Client: Which surface of the target does this minibinder cover?

Consultant: The target is a flavodoxin-like domain-containing protein. The binder covers an exposed, largely hydrophobic helix flanked by basic residues, and reaches into the neighboring loops. Nothing here comes from an assay: structures and binding effects alike are computed.

Client: Here is the target sequence: MNRAVVYYSLSGNTKEAAKVIARKLGAKIFEIDLVKPLPKNTVRQMIVGGMQSTFGRRPKIKGVPDNIDYYDEIILGMPVWAGMPASPVNTFIKNYGVADKIDAVFTFSGGGDNDRCLLQLSKSLKNLKNQVALADRNSNAAKDNQEKLEKFVMSIK

And the starting binder: MDFSNLPYDMPFSERLGVLKYFEEEAKEYAKELEEDGSDSEDLKLLKEAEETGKYNRILAYAYLYFH

Here is the predicted structure of the unmutated complex.
């Protein structure tokens, strides 16, 4: 079983979780990112990111390995923007021929909710078997992250 | 106001102030993009939000779910 963790991270929450997941599964880890960055101003960044996700944009991304087809299973990590998958994740799912290999997702949001995001992901990820909704490290709900993450990893193994 | 670390459970009156600030910043950003011409893709997004009537909903979700 050749596993990869692929993730996009804006504030570091998703990146930290991705590292833990990859280590526990013995998976390779790849960070994807926007070719054109979001605005540097925090408020403008939130506005533009939220609009991209709301309108289903697929901005150009970088960091996808040339040999992505080598991997049998992809665990995909993302922040939730405006209740939706972060926009770089849309590009990865739609443009790289990997949708059928993505059988696990992990998400970060302020309150640790991903119901709307998961419904949207399920439209493209037909083989999705495992998911976890994690909360921002500064949220009170983040107290449950470690237990949720452990159960998520065990379900994949 | 430090928008990089806003509390998730902010009281309603404070949330209205944050949403108003986000609305004003979005309008200012659109104005700058029109004058500068430097980022037509962001301007298209801002105009689409205005034209579809989704502006306030997107701003509310952006605040609550952008972490």
């Amino acid at each position: 079983m050749n596993r990869a963790v692929v993730y996009y991270s804006l504030s570091g929450n998703t990146k930290e979780a991705a590292k833990v997941i990859a280590r526990k599964l013995g998976a390779k880890i790849f960070e994807i990112d926007l070719v054109k960055p979001l605005p540097k101003n925090t408020v403008r960044q939130m506005i533009v990111g939220g609009m991209q996700s709301t309108f289903g944009r697929r901005p150009k991304i970088k960091g996808v390995p040339d040999n992505i087809d080598y991997y049998d299973e992809i665990i995909l990590g993302m922040p939730v923007w405006a209740g939706m998958p972060a926009s770089p994740v849309n590009t990865f799912i739609k443009n790289y021929g990997v949708a059928d290999k993505i059988d696990a997702v992990f998400t970060f949001s302020g309150g640790g909710d991903n119901d709307r995001c998961l419904l949207q992901l399920s439209k493209s990820l037909k083989n999705l078997k495992n998911q976890v909704a994690l909360a921002d490290r500064n949220s009170n709900a983040a107290k449950d992250n470690q237990e949720k993450l452990e159960k998520f990893v065990m379900s994949i193994k | 106001m430090d928008f990089s670390n806003l509390p998730y459970d902010m009281p309603f009156s404070e949330r209205l102030g944050v949403l108003k600030y986000f609305e004003e910043e979005a309008k200012e950003y659109a104005k700058e993009l029109e004058e500068d011409g430097s980022d037509s893709e962001d301007l298209k997004l801002l105009k689409e939000a205005e034209e579809t009537g989704k502006y306030n909903r997107i701003l509310a979700y952006a605040y609550l779910y952008f972490h």

Each trial alters the working design, the best so far. What happens with E25F and E48Q?

Consultant: The pair is predicted to weaken binding sharply, leaving no reliable pose. In the start, E25 in binder helix 1 forms a salt bridge with target R44, and E48 in helix 2 forms one with target R57. Neither replacement has a charge to offer, though this trial cannot apportion the blame.

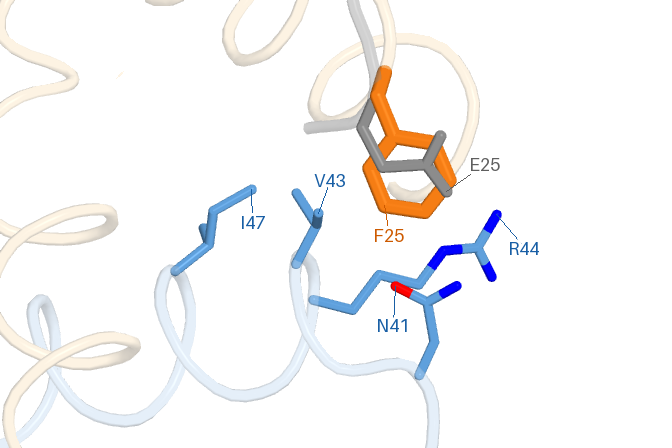
E25F near target V43, R44 and I47, overlaid on the earlier pose, with the old side chain gray, the new orange and target residues blue. The close-ups each come from a single predicted structure, whose polar contacts are dashed; some don't hold up in repeat predictions, and the text doesn't count them.

Client: What about Y55A with H67K?

Consultant: That is superior by the score and becomes the working design. In helix 3, A55 gives up the tyrosine's contact with target M51. At the C-terminus, K67 stays against target D136, trading the histidine's hydrogen bond there for one with target S11, made through backbone. Lysine plausibly suits an acidic neighbor, but either substitution could be responsible.

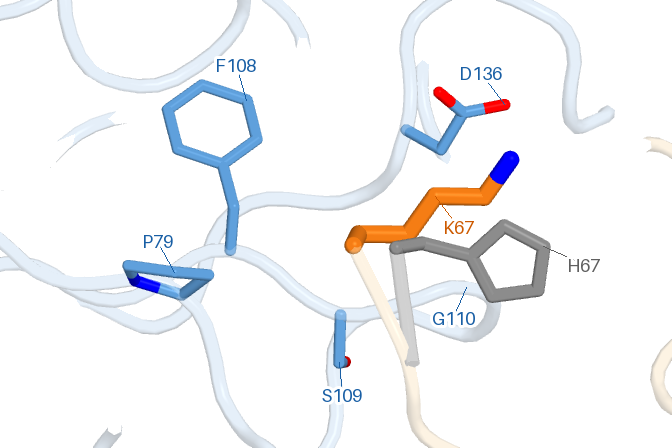
H67K beside target F108, S109, G110 and D136.

Client: And L45M, in helix 2?

Consultant: It is predicted to bind worse, so leucine stays. Methionine keeps the contacts with target M51, Q52 and R57 and adds F55, while binder D42 loses a salt bridge to target K36. That loss, or methionine's greater flexibility, may outweigh the extra reach.

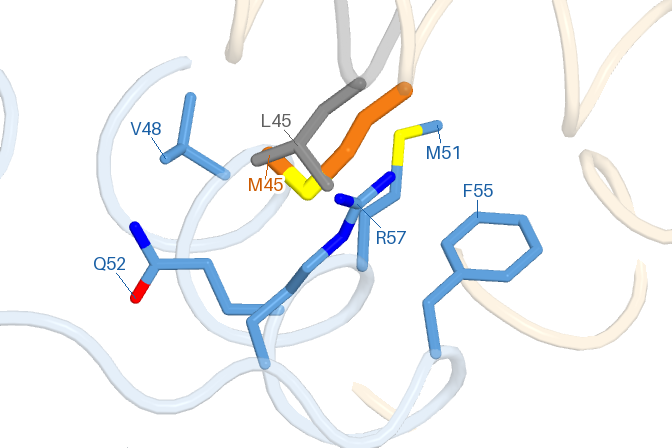
L45M among target M51, Q52, F55 and R57.

Client: What does E48Q do alone?

Consultant: It is far inferior by the score, and the binder cannot be placed with confidence. E48 lies against target F55 and pairs with R57. Glutamine is almost the same shape but neutral, so the charge appears essential. This substitution could account for the first trial's result without E25F.

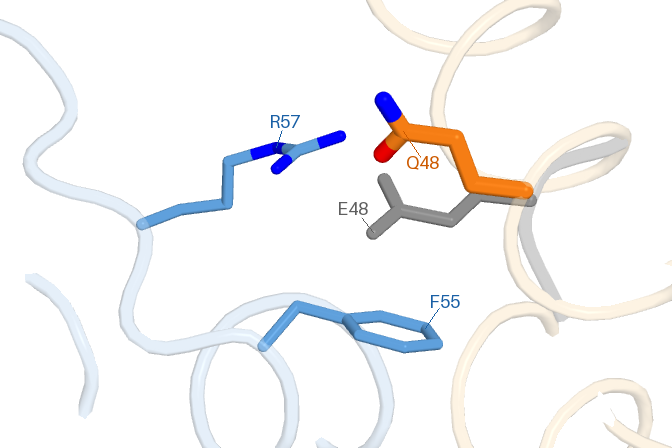
E48Q by target F55 and R57, overlaid on the earlier pose.

Client: How do Y21L and D42E fare?

Consultant: Predicted binding weakens greatly, with no dependable pose. Y21 in helix 1 covers target V43, while D42 in helix 2 touches target V48 and pairs with K36. Leucine removes a broad ring, and glutamate holds its charge farther out. Either could spoil the fit.

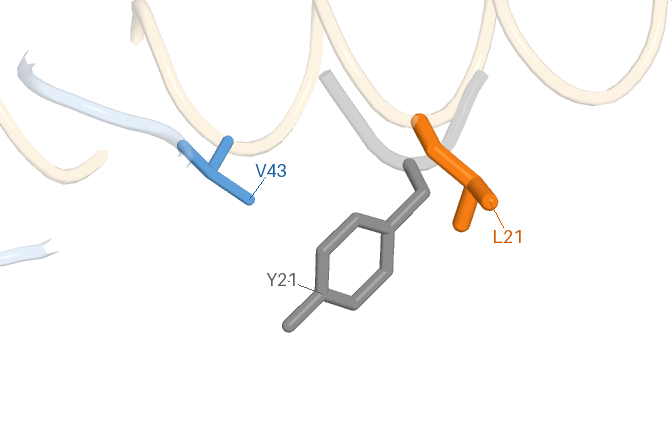
Y21L by target V43, overlaid on the earlier pose.

Client: Suppose we combine A62K, Y63I and F66T?

Consultant: The variant is predicted to bind much worse, and its placement is uncertain. A62 and Y63 in helix 3 only graze the target, but F66 in the tail nestles among target L10, Q45, M46, G49 and W81. Threonine probably cannot fill that pocket, although a long, charged lysine near target M46 could also hurt.

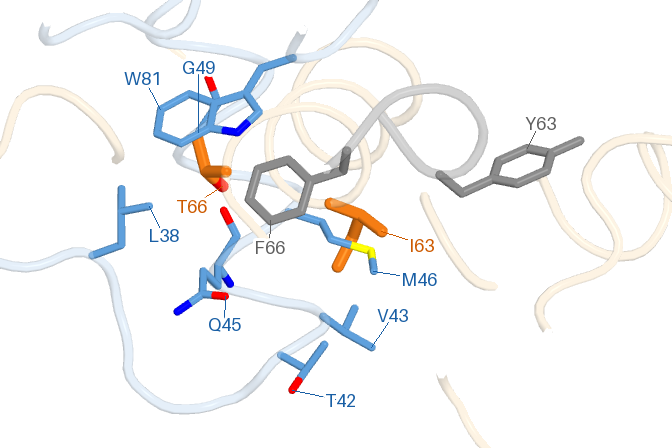
F66T and Y63I near target Q45, M46, G49 and W81, overlaid on the earlier pose.

Client: What of Y8L with E41W?

Consultant: By the score it is far inferior. Y8, in the N-terminal loop, rests on target G110 and G111, where leucine makes no lasting contact. In helix 2, E41 skims target K36, whereas tryptophan skims Q52 and R57. The binder shifts, and its F3 and K67 lose their links to target V43 and S11, so the damage may come from repositioning.

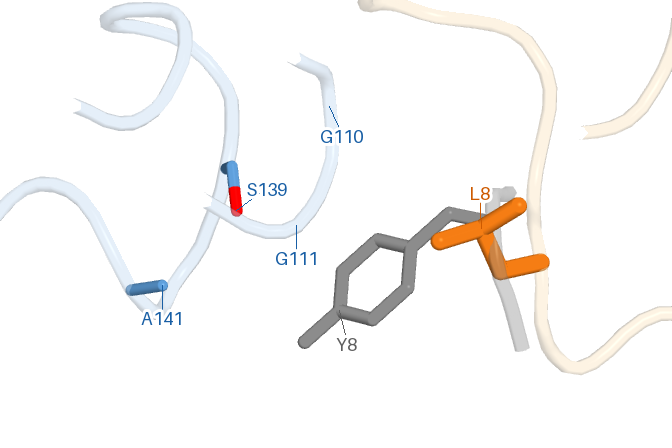
Y8L near target G110 and G111.

Client: And E28R with Y29E, both in helix 1?

Consultant: They are predicted to weaken binding severely, and no trustworthy pose emerges. Y29 spans target P39, R44 and V48, a surface glutamate would cover poorly. E28 only brushes target R44, but arginine there would bring like charges together. Both are plausible causes.

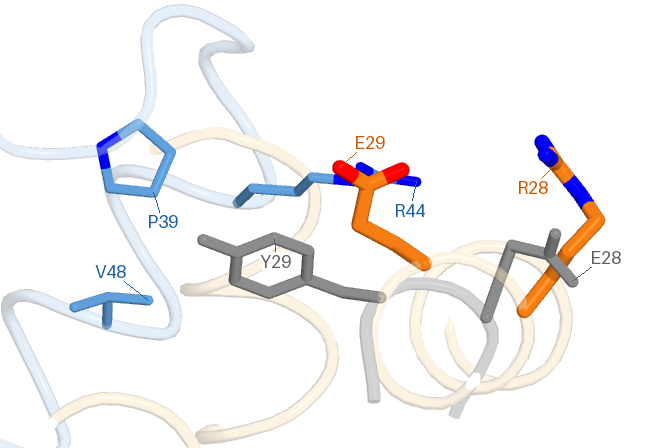
Y29E and E28R near target P39, R44 and V48, overlaid on the earlier pose.

Client: How about A49L and K67N?

Consultant: This pair is predicted to bind far worse. A49 in helix 2 fits against target M51 and F55, while the bulkier leucine keeps only M51. N67 loses the lysine's contacts with target S11 and D136 and just grazes G110. Crowding at one site and a lost charge at the other may both matter.

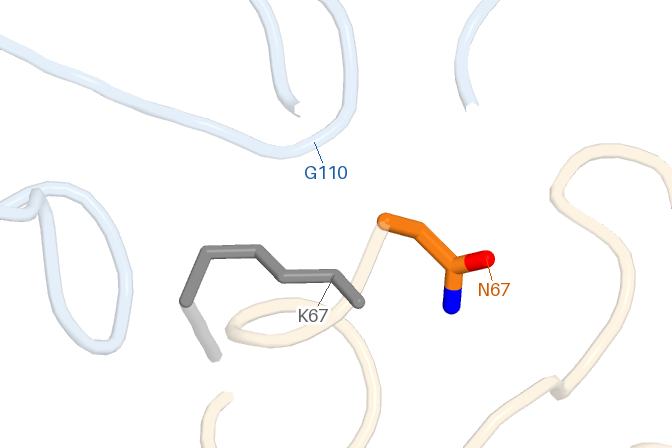
K67N near target G110, with the old binder overlaid on the new pose.

Client: What if we take Y21W and D42L?

Consultant: The result is much inferior by the score, without a credible pose. Tryptophan enlarges the ring that sits on target V43, and leucine removes the charge that pairs with target K36. These binder positions have changed only together, so I cannot say which is the sensitive one.

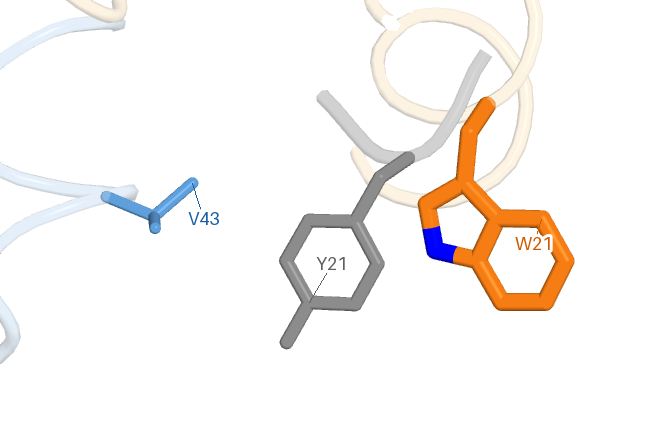
Y21W by target V43, overlaid on the earlier pose.

Client: What does Y61R do in helix 3?

Consultant: It is predicted to strengthen binding and is carried forward. Like the tyrosine, arginine touches target A82 and R116, despite now sharing R116's charge. Nearby, binder L64 gains a backbone-to-backbone hydrogen bond with target A82, and Y65 reaches target L10, while F66 loses part of its pocket. The benefit may lie in this rearrangement, since R61's own contacts do not explain it.

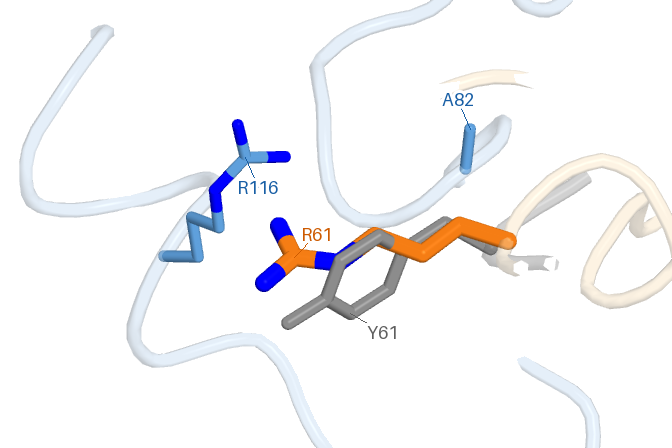
Y61R beside target A82 and R116.

Client: And F22Y, in helix 1?

Consultant: That one is inferior by the score. F22 sits against target V43, M46 and I47, and tyrosine loses I47. Binder R61 also parts from target R116, and Y65 loses a hydrogen bond to target Q45. The added hydroxyl is probably awkward on so nonpolar a patch.

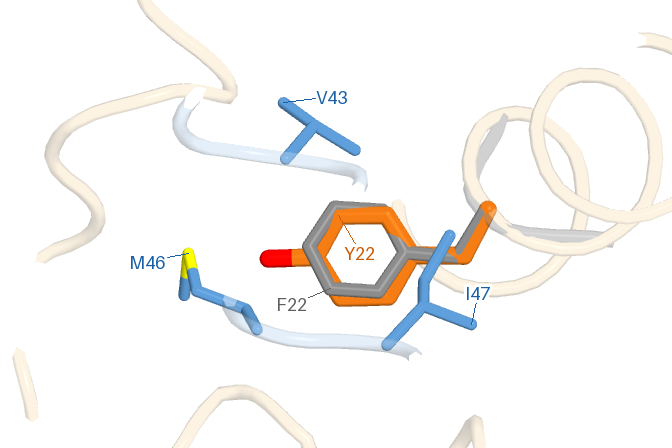
F22Y against target V43, M46 and I47.

Client: What about S4K, D36A and Y63I together?

Consultant: The combination is predicted to bind better and becomes the working design. In the N-terminal loop, S4 hardly reaches target T42, whereas lysine lies along T42 and M46 and hydrogen bonds to Q45. Binder position 36 stays clear of the target, and 63 still only grazes M46. Binder Y65 gains target N13, F108 and S109, while Y8 leaves the two glycines. K4 is a tempting explanation, but it is not tested alone.

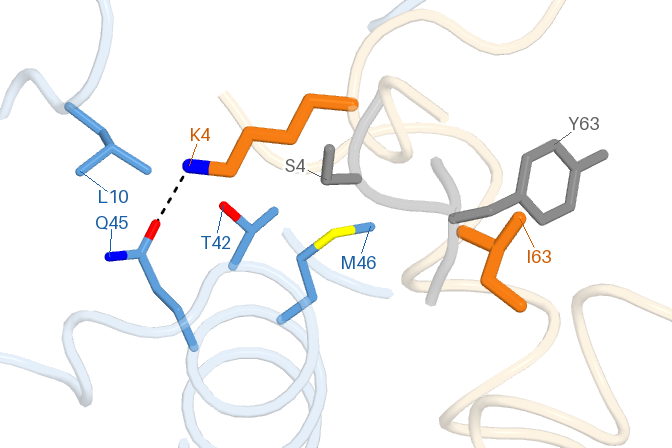
S4K and Y63I near target T42, Q45 and M46, with the old binder overlaid on the new pose.

Client: How does L59R fare in helix 3?

Consultant: Predicted binding weakens. Arginine still touches target I47, as leucine does, but it brings a charge to a hydrophobic spot, which is likely costly. Binder N5 gains a hydrogen bond to target N138, while Y65 loses its bond to target N13.

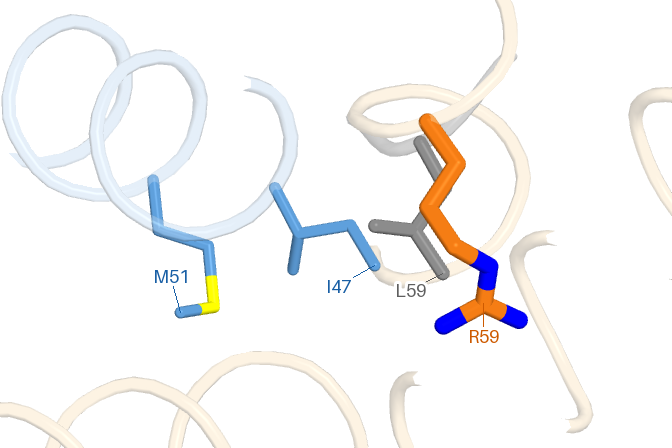
L59R near target I47 and M51.

Client: And A62V, in the same helix?

Consultant: Valine is inferior by the score. It presses on target M46 and G50, which alanine only brushes, but binder I58 loses target G50, and Y65 moves from target N13 and F108 toward A82. The extra bulk seems to displace useful neighbors.

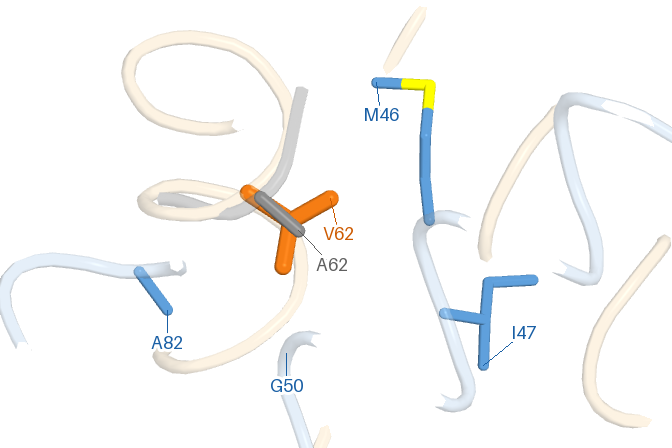
A62V among target M46, I47, G50 and A82.

Client: What happens with F22Y, E25H and A26S?

Consultant: They are predicted to weaken binding drastically, leaving the pose unresolved. These helix 1 positions together cover target V43, M46 and I47. Tyrosine and serine add hydroxyls there, and histidine gives up the negative charge facing target R44. F22Y alone costs less on an earlier design, so the other two probably add to the harm.

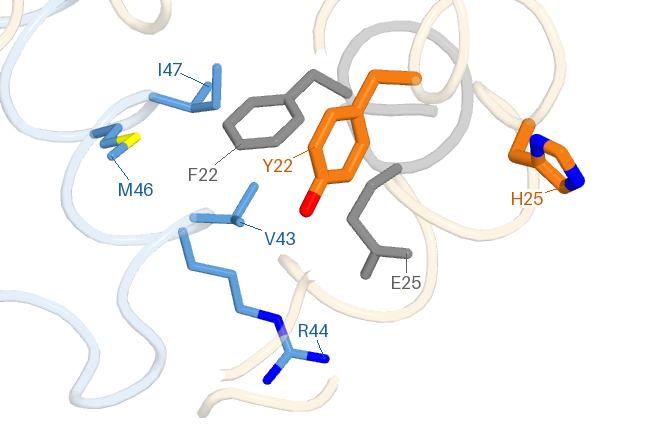
F22Y and E25H near target V43, R44, M46 and I47, overlaid on the earlier pose.

Client: And F66I with K67Y, in the tail?

Consultant: The variant is predicted to bind far worse. F66 at this stage touches target L10, L38, Q45, M46, G49 and W81, and isoleucine retains only M46 and W81. Y67 loses the salt bridge that K67 now makes with target D136 and only skims its surroundings. An underfilled pocket and a missing charge probably both contribute.

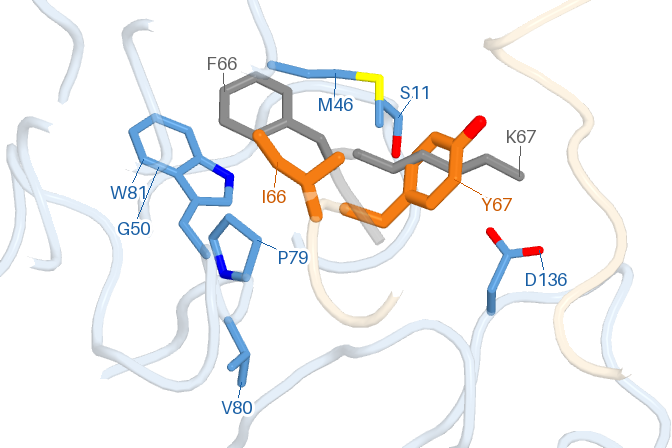
F66I and K67Y near target S11, M46, W81 and D136.

Client: What about D42E with A49R?

Consultant: It is far inferior by the score, with no convincing pose. Glutamate lengthens the side chain lying against target V48, and arginine puts bulk and charge where alanine fits against target M51 and F55. Every variant at either binder position fares badly, but always with a second substitution present.

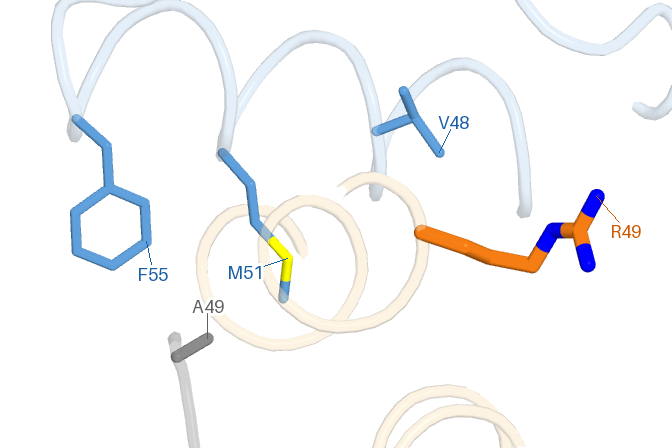
A49R near target V48, M51 and F55, overlaid on the earlier pose.

Client: Which design is best overall?

Consultant: The one carrying S4K, D36A, Y55A, Y61R, Y63I and H67K. It is predicted to bind far better than the start, with a confidently modelled interface. Its sequence is: MDFKNLPYDMPFSERLGVLKYFEEEAKEYAKELEEAGSDSEDLKLLKEAEETGKANRILARAILYFK

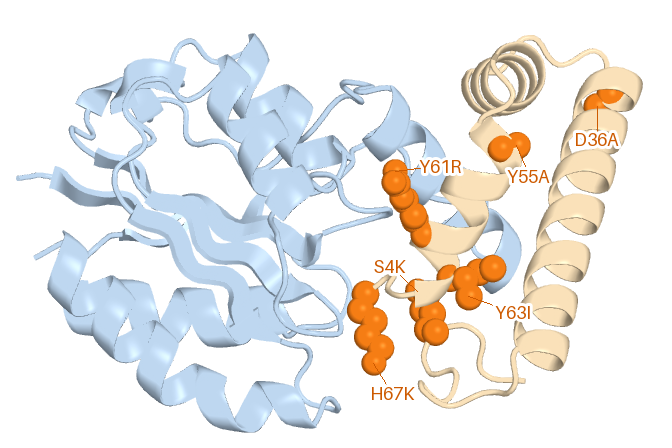
The final complex, with the target pale blue, the binder pale orange and side chains that differ from the start as orange spheres.

Client: So what does this target want from a binder?

Consultant: The predictions favor nonpolar cover for the target helix from V43 to F55, supplied by binder F22, L45, I58 and L59, with aromatic Y21 and Y29 alongside. They favor acids facing its arginines: most clearly E48 opposite target R57, and probably E25 and E32 opposite R44. In the tail, they favor a large aromatic at 66 for the pocket by target W81, and lysine at 67 beside target D136. Arginine at 61 helps for less obvious reasons, and lysine at 4 may help too.

They disfavor neutralizing E48, a hydroxyl at 22, a charge at 59, methionine at 45 and extra bulk at 62. On weaker evidence from combined substitutions, they also favor keeping D42 and small alanines at 26 and 49. Added contacts seem to pay only when the neighboring fit survives.